User: The target is the L,D-TPase catalytic domain-containing protein from Cutibacterium.

Target sequence: MKGAKVACASKADRKLRYMENGKVIAEFDARFGAPGTQTRNGVFKVYMKHQNHYSTIYHVTMPYAMFFDGGEAIHYSADFARYGWAHGSGGCINVRDMNAARWLWNKIPVGTKVVVY

Starting antibody Fv, with heavy (HC) and light (LC) chains each numbered sequentially: VH: QVQLVESGGGVVRPGRSLRLSCAASGFTFSILTMNWVRQAPGKGLEWVAYITPMSNSIYYRDSVKGRFTISRDDSKNTLYLQMNSLRTEDTAVYYCARNKLDGYPGGGAEGIMDVWGLGTTVTVSS VL: DIVMTQSPLSLSVTPGEPASISCRSSQSLLAVYGANLLDWYLQKPGHSPQLLIYLASKRYSGVPDRFSGSGSGTEYTLKISRVEAEDVGVYYCMQFLGRPYTFGQGTKLEIK

The predicted pose of the binder on its target:
């Protein structure tokens, strides 16, 4: 995490933390995959970003999507905003504040490290 | 216009190594999962390995794990398969294949191979 | 590993007649988000495989509408409503619910 931008996602804490040079810059509530579709632990890099992605599989809009592992992305979720942790996601990392998701999307270039634990 | 071209196949003795290449053109290689699939003479298709964008995730079938290494160089739009400790049962035509652009079903699943190369032949014999 | 079993393994069809190919999986391929993670491929003689049907029922671009896929869970079917000479080849189903991804044995379709 030295000298680089990193998004650190803690399943236990239910938090997504944006870090620069080892320092937490911002922290967001996060929702992860439900049992059976759990978000994979690991170290990934953002490989694609879509400001307003439409999932043809789930038939939902994924605002401010930052893809890091196949179809898994960090994105704003209206479902998470409405229901909180009552449900899990299909594997994506959800943010429940649209302005927070937009802010993060503008901070994270392709290649940014995403650590999920 | 979308094209995958494999190379690097040949005839080698057991225990030797080969490196396969797959040159991609006509699409944005860096955002797509790439696969190797093989077909032994007169046999069916067998999935070998995949590598996701940024090399974020790599998976091998058990029979090649530890001997084969899949890799990608996104600056050269090229997929590789380094094959070490080759065995006669590795004899096959090797295809590279890309995943469909918008076919991400979620949960880390990586199927739906919509473009395939022409294949390169690997023969391992004494 | 998820085992994929095709039947029949060989099929001889009069041009213009229908054909049906079955694919059974050793466990359900229905993902918790509702998609059936099964594809159908055709390998024409002397060619590399080509995608026909993805997610059990979706026709890939350029595939004629005489091809259709159906099924859910452990049972899947590829149908050709009127077989043409260009349909000759070996048909494979493939699951991608679990790693390693696995293919069926193949079904060889021939013209009588």

All structures and effects on binding here are predicted, not measured.

What happens with HC Tyr104 to Phe, Pro105 to Phe and Glu110 to Asp?

Expert: Predicted affinity rises, and this candidate becomes the reference, the design that substitutions build on. HC Tyr104 lay against target Gly70 and Gly71, whereas Phe reaches Met48, Phe67 and Gly71. HC Phe105 trades proline's backbone hydrogen bond to target Tyr58 for packing against Tyr58 and Thr37. HC Asp110 stays peripheral, and HC Thr52 gains a hydrogen bond to target Asp69. Added hydrophobic contact may help, but no substitution can be credited alone.

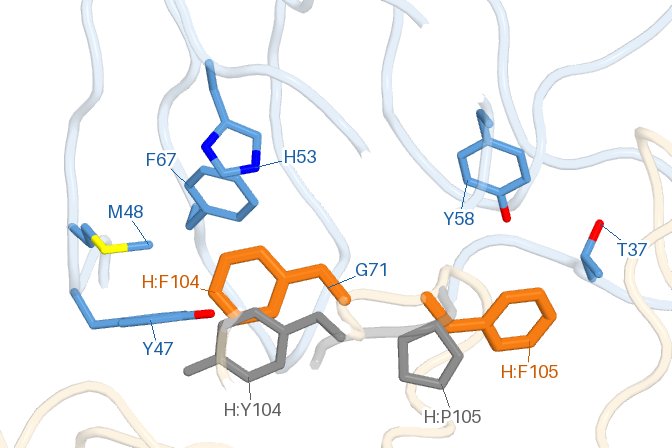
HC Tyr104 to Phe and Pro105 to Phe, old side chains gray and new orange, with target Thr37, Met48, Tyr58 and Phe67 in blue. Each close-up shows one of several predicted models, with close polar atoms joined by dashes; the discussion ignores those that don't recur across predictions.

User: What about HC Ser57 to Tyr, HC Gly107 to Ala and LC Leu55 to Tyr?

Expert: Computed binding drops sharply, and no reliable pose emerges. In the reference, HC Ser57 hydrogen-bonds to target Arg40 and Asp69, the HC Gly107 backbone bonds to target Glu72, and LC Leu55 rests on target Ile57. Larger side chains may not fit these spots.

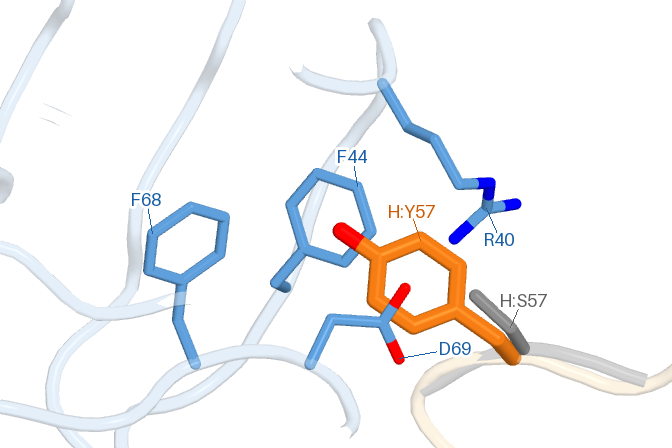
HC Ser57 to Tyr, overlaid on the reference pose, with target Arg40 and Asp69.

User: And HC Gly108 to Asp, HC Ala109 to Asp and LC Gly98 to Asn?

Expert: This candidate is a poorer predicted binder. The pose shifts: HC Asp108 meets target Gly70, and HC Asp109 bonds to target Thr56 and touches Ile57, where the old residues made little contact. LC position 98 stays uninvolved. HC Asp102 gains target His53, while HC Phe104 loses target Gly71. Partly burying new charges may cost more than these contacts return.

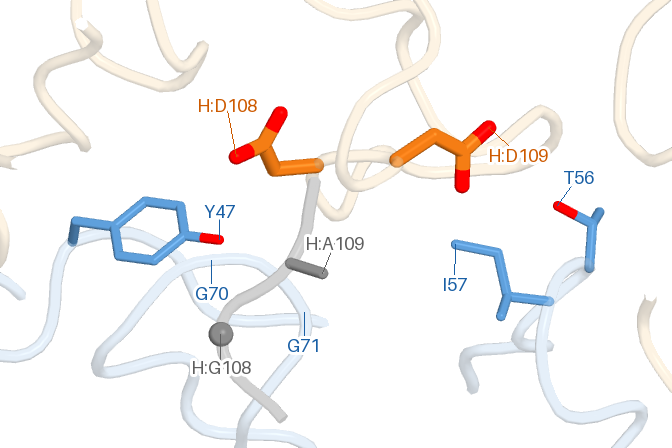
HC Gly108 to Asp and Ala109 to Asp in the new pose, with target Thr56, Ile57 and Gly70.

User: How do HC Ser57 to Gly, HC Gly108 to Pro and LC Tyr33 to Gly fare?

Expert: Predicted affinity falls steeply, and the complex cannot be placed with confidence. The glycines remove the HC Ser57 hydroxyl that bonded to target Arg40 and Asp69, and the LC Tyr33 ring that lay on target Tyr58. Proline may also constrain CDR-H3.

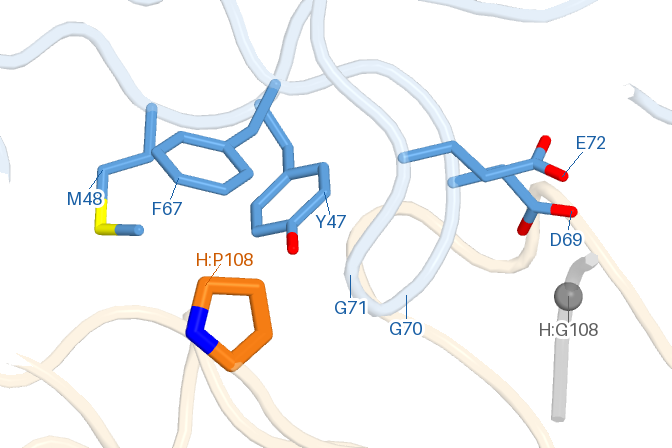
HC Gly108 to Pro, overlaid on the reference pose, with target Gly70 and Glu72.

User: What does LC Pro100 to Leu do alone?

Expert: It is predicted to bind more tightly and becomes the reference. Neither residue makes a lasting target contact, so direct contacts do not explain the gain. Replacing proline might let CDR-L3 settle differently.

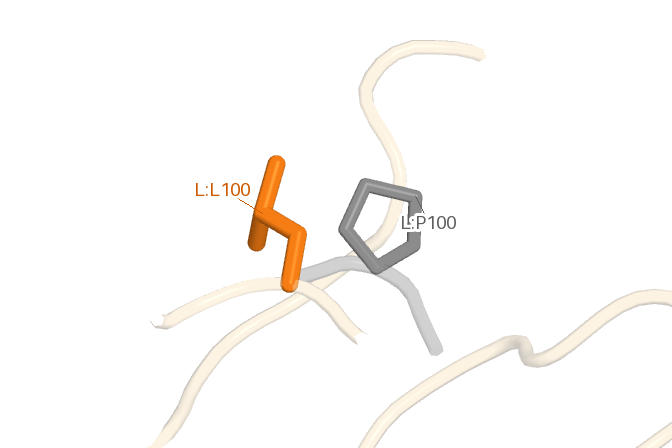
LC Pro100 to Leu, with no target residue close enough to show.

User: What of HC Gly107 to Val, LC Tyr33 to Val and LC Leu55 to Trp?

Expert: Computed binding goes far down. HC Val107 finds target Met48, His53 and Phe67, and LC Trp55 adds target Thr56 to leucine's Ile57 contact. LC Val33 keeps target Tyr58 but loses the hydrogen bond tyrosine made to Arg31. That loss, or strain from added bulk, may outweigh the extra packing.

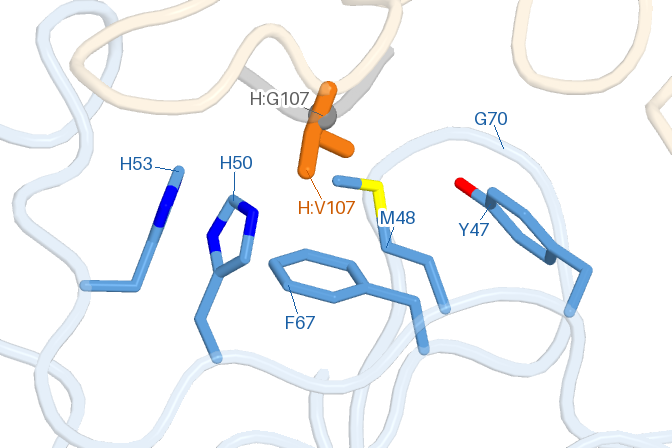
HC Gly107 to Val, with target Met48, His53 and Phe67.

User: And HC Gly108 to Lys, LC Val32 to Leu and LC Lys58 to Thr?

Expert: Predicted affinity falls. HC Lys108 reaches target Thr37 and the Gly36 backbone, where glycine only grazed Gly70, and HC Tyr59 gains a bond to target Arg40. LC Leu32 exchanges target Tyr58 and Ser89 for Gly90, and LC Thr58 loses marginal contacts. These changes offer no clear cause.

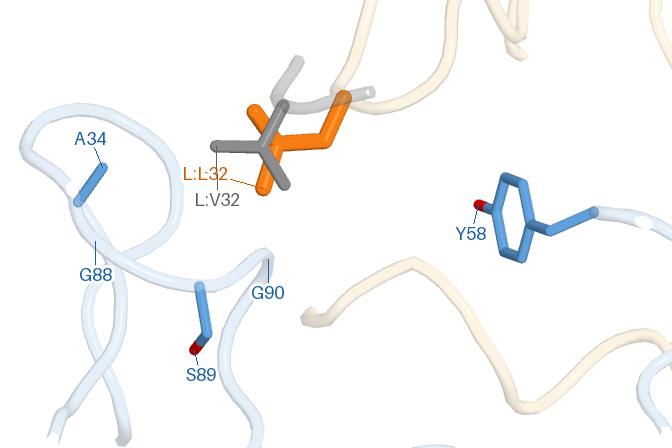
LC Val32 to Leu, with target Tyr58, Ser89 and Gly90.

User: What follows from HC Met54 to Val, Ser57 to Glu and Gly107 to Ser?

Expert: The candidate is a much poorer predicted binder, with no dependable pose. Valine shortens the side chain that lay along target Lys45 and Tyr47. Glutamate puts a negative charge where serine bonded to target Asp69, so repulsion is plausible, though not isolated here.

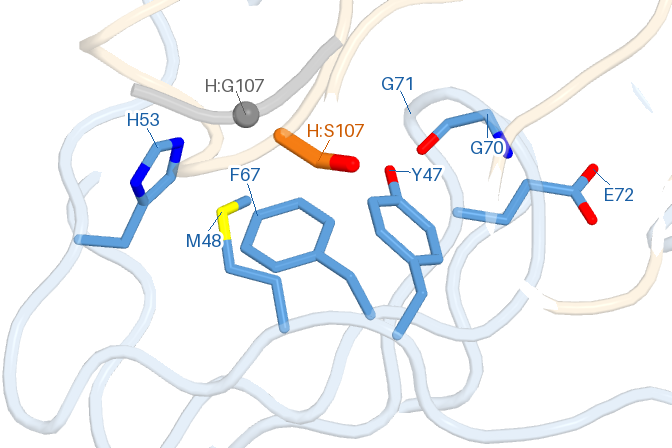
HC Gly107 to Ser, overlaid on the reference pose, with target Met48, Phe67 and Glu72.

User: How about HC Ile112 to Leu?

Expert: Predicted affinity is essentially unchanged, so the reference keeps isoleucine. Leucine sits against target Ile57, which isoleucine only brushed, but the closer contact brings no evident benefit.

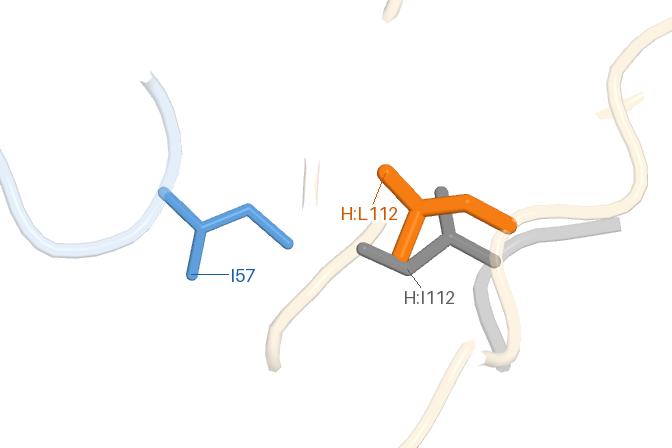
HC Ile112 to Leu, with target Ile57.

User: And HC Leu101 to Trp?

Expert: It is predicted to bind more weakly. Leucine had no stable contact, while tryptophan covers target Met48, His53 and Phe67. That patch seems chemically suitable, but so large a ring may disturb the rest of CDR-H3.

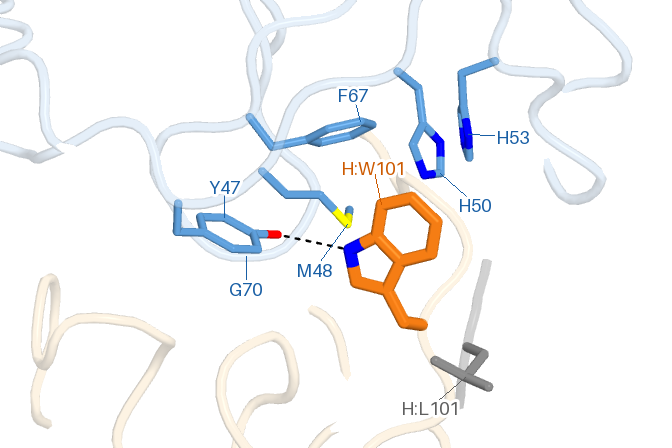
HC Leu101 to Trp, with target Met48, His53 and Phe67.

User: What about HC Lys100 to Leu?

Expert: Computed binding stays about level, and lysine is retained. Neither side chain consistently reaches the target, so the charge appears to matter little in this pose.

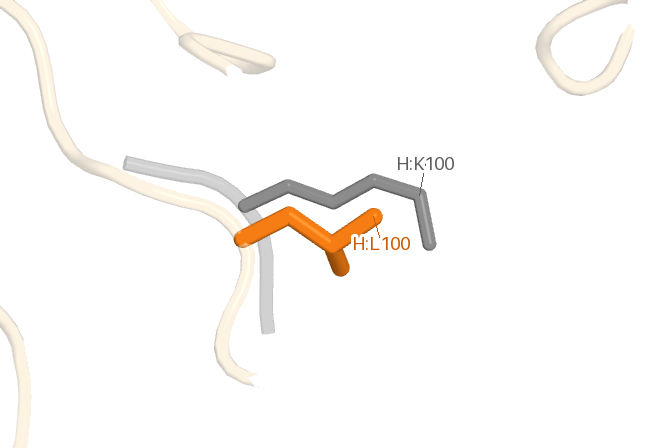
HC Lys100 to Leu, with no target residue within drawing range.

User: How do HC Asn56 to Tyr, HC Phe105 to Thr and LC Val32 to Gln compare?

Expert: Predicted affinity falls a long way. HC Asn56 hydrogen-bonds to the backbones of target Lys45 and Phe68. Tyrosine keeps the first bond but loses the second, and HC Met54 slips off target Lys45. HC position 105 is by now disengaged with either residue, and LC Gln32 leaves target Tyr58 for Gly88 while keeping Ser89. Disturbing CDR-H2 is one likely contributor.

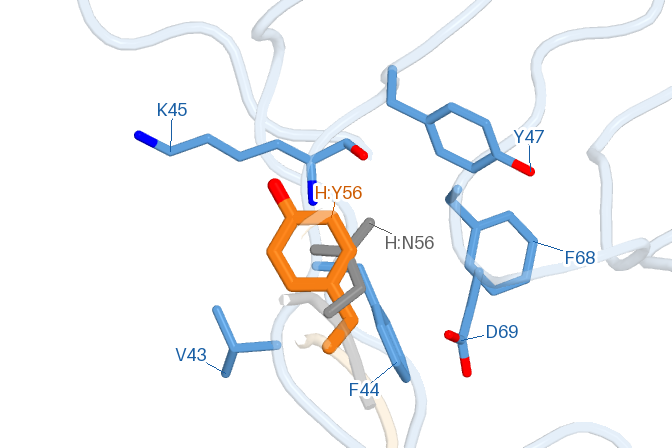
HC Asn56 to Tyr, with target Phe44, Lys45 and Phe68.

User: And HC Met54 to Gly, HC Tyr59 to Phe and LC Lys58 to Gln?

Expert: Computed binding goes down. Glycine gives up methionine's packing against target Lys45 and Tyr47, probably the main cost. HC Phe59 still leans on target Arg40, and LC Gln58 sheds only faint contacts with target Thr56 and His59.

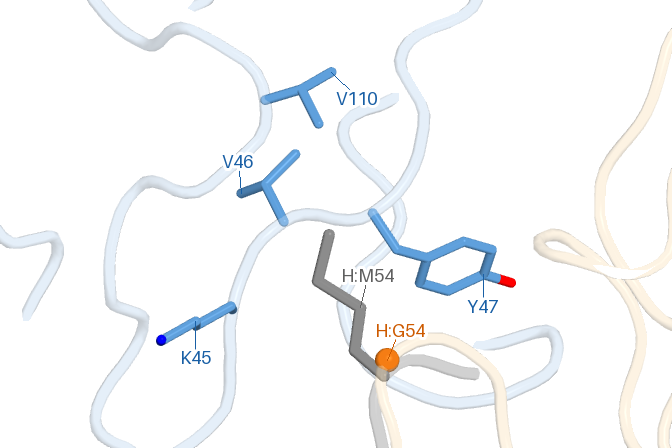
HC Met54 to Gly, with target Lys45 and Tyr47.

User: What does HC Asn56 to Asp do?

Expert: The candidate is predicted to bind far more weakly, and its pose is uncertain. Aspartate has nearly asparagine's shape but lacks its hydrogen-bond donor and adds a charge. This suggests that the neutral amide matters for bonding to the backbones of target Lys45 and Phe68. Nearby target Asp69 may also repel it.

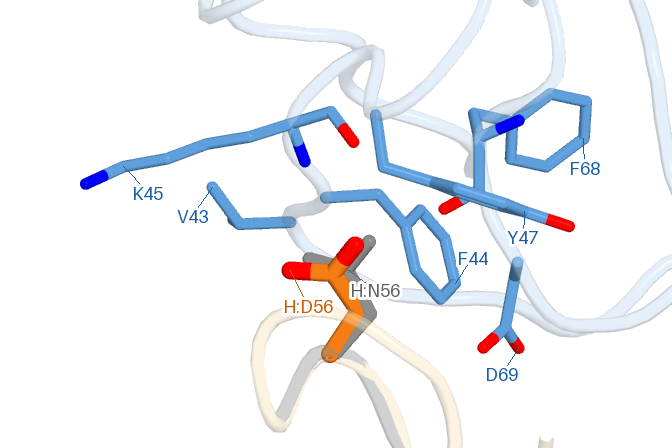
HC Asn56 to Asp, overlaid on the reference pose, with target Lys45, Phe68 and Asp69.

User: What about HC Ile31 to Ala, LC Val32 to Asn and LC Ala35 to Gln?

Expert: This is a far poorer predicted binder. HC Ala31 hardly reaches target Tyr47 and Met48, which isoleucine covered. LC Asn32 and Gln35 bond to the backbones of target Ser89 and Ile57, respectively, in place of some nonpolar packing, and HC Tyr59 loses target Arg40. The new bonds apparently cannot repay the lost packing.

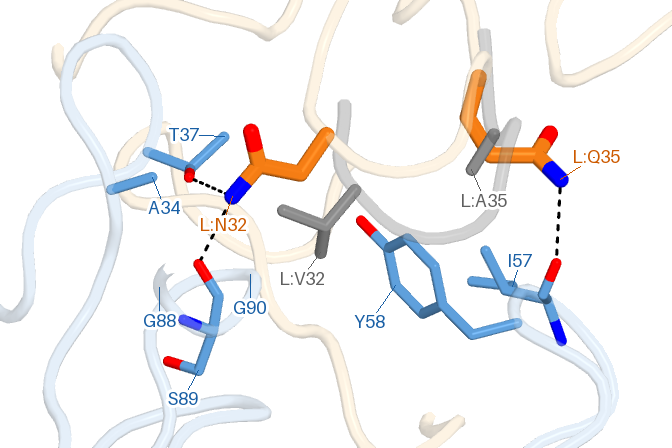
LC Val32 to Asn and Ala35 to Gln, with target Ile57, Tyr58 and Ser89.

User: And HC Phe104 to Tyr, LC Val32 to Ala and LC Lys58 to Asn?

Expert: Computed binding goes up, making this the reference. HC Phe104 no longer had a steady contact, whereas tyrosine nestles against target Tyr58, Val60 and Met62. LC Ala32 releases target Tyr58, and LC Asn58 is out of contact. Meanwhile HC Lys100 meets target Ile57, and the HC Gly107 and Gly108 backbones bond to target Gly90 and Arg40, though HC Tyr59 leaves Arg40. HC Tyr104 sat elsewhere in the starting design, so its new placement probably depends on other substitutions.

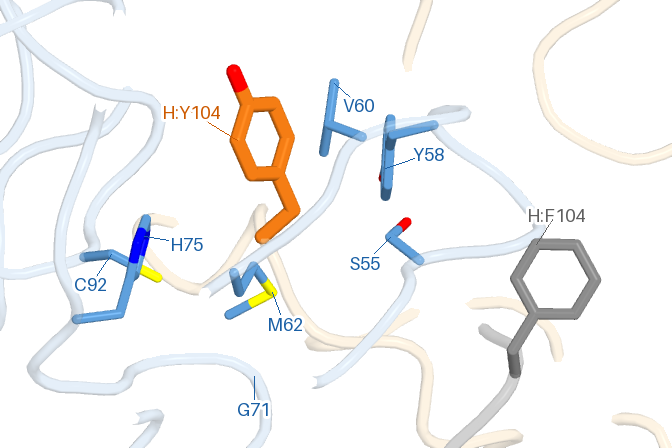
HC Phe104 to Tyr in the new pose, with target Tyr58, Val60 and Met62.

User: Which design is best overall, and what does this target want?

Expert: That last candidate is best, with a confidently modelled interface and much higher predicted affinity than the start. It carries HC Pro105 to Phe and Glu110 to Asp, plus LC Val32 to Ala, Lys58 to Asn and Pro100 to Leu.

Its sequence: VH: QVQLVESGGGVVRPGRSLRLSCAASGFTFSILTMNWVRQAPGKGLEWVAYITPMSNSIYYRDSVKGRFTISRDDSKNTLYLQMNSLRTEDTAVYYCARNKLDGYFGGGADGIMDVWGLGTTVTVSS VL: DIVMTQSPLSLSVTPGEPASISCRSSQSLLAAYGANLLDWYLQKPGHSPQLLIYLASNRYSGVPDRFSGSGSGTEYTLKISRVEAEDVGVYYCMQFLGRLYTFGQGTKLEIK

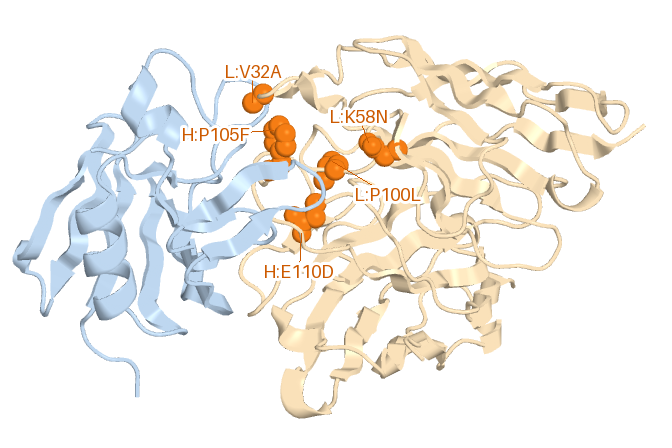
The final complex, target pale blue and binder pale orange, with side chains that differ from the start as orange spheres.

The predictions favor sizeable hydrophobic side chains at HC 31 and 54 around target Tyr47, asparagine at HC 56 for the target backbone, and small hydroxyl residues at HC 52 and 57 for target Asp69. In CDR-H3, they favor aromatics at HC 104 and 105 around target Tyr58, HC Asp102 bonding to target Ser55 and Thr56, and glycines at HC 106 to 108, whose backbones reach target Arg40 and Gly90. Nonpolar LC Ala35 and Leu55 suit the target's Ile57 and Tyr58 patch.

They argue most directly against aspartate at HC 56 and tryptophan at HC 101. Less certainly, because those substitutions came in groups, they disfavor replacing HC Ser57 or LC Tyr33, trimming HC Ile31 or Met54, and enlarging HC Gly107 or Gly108. Extra contacts alone do not reliably raise predicted affinity.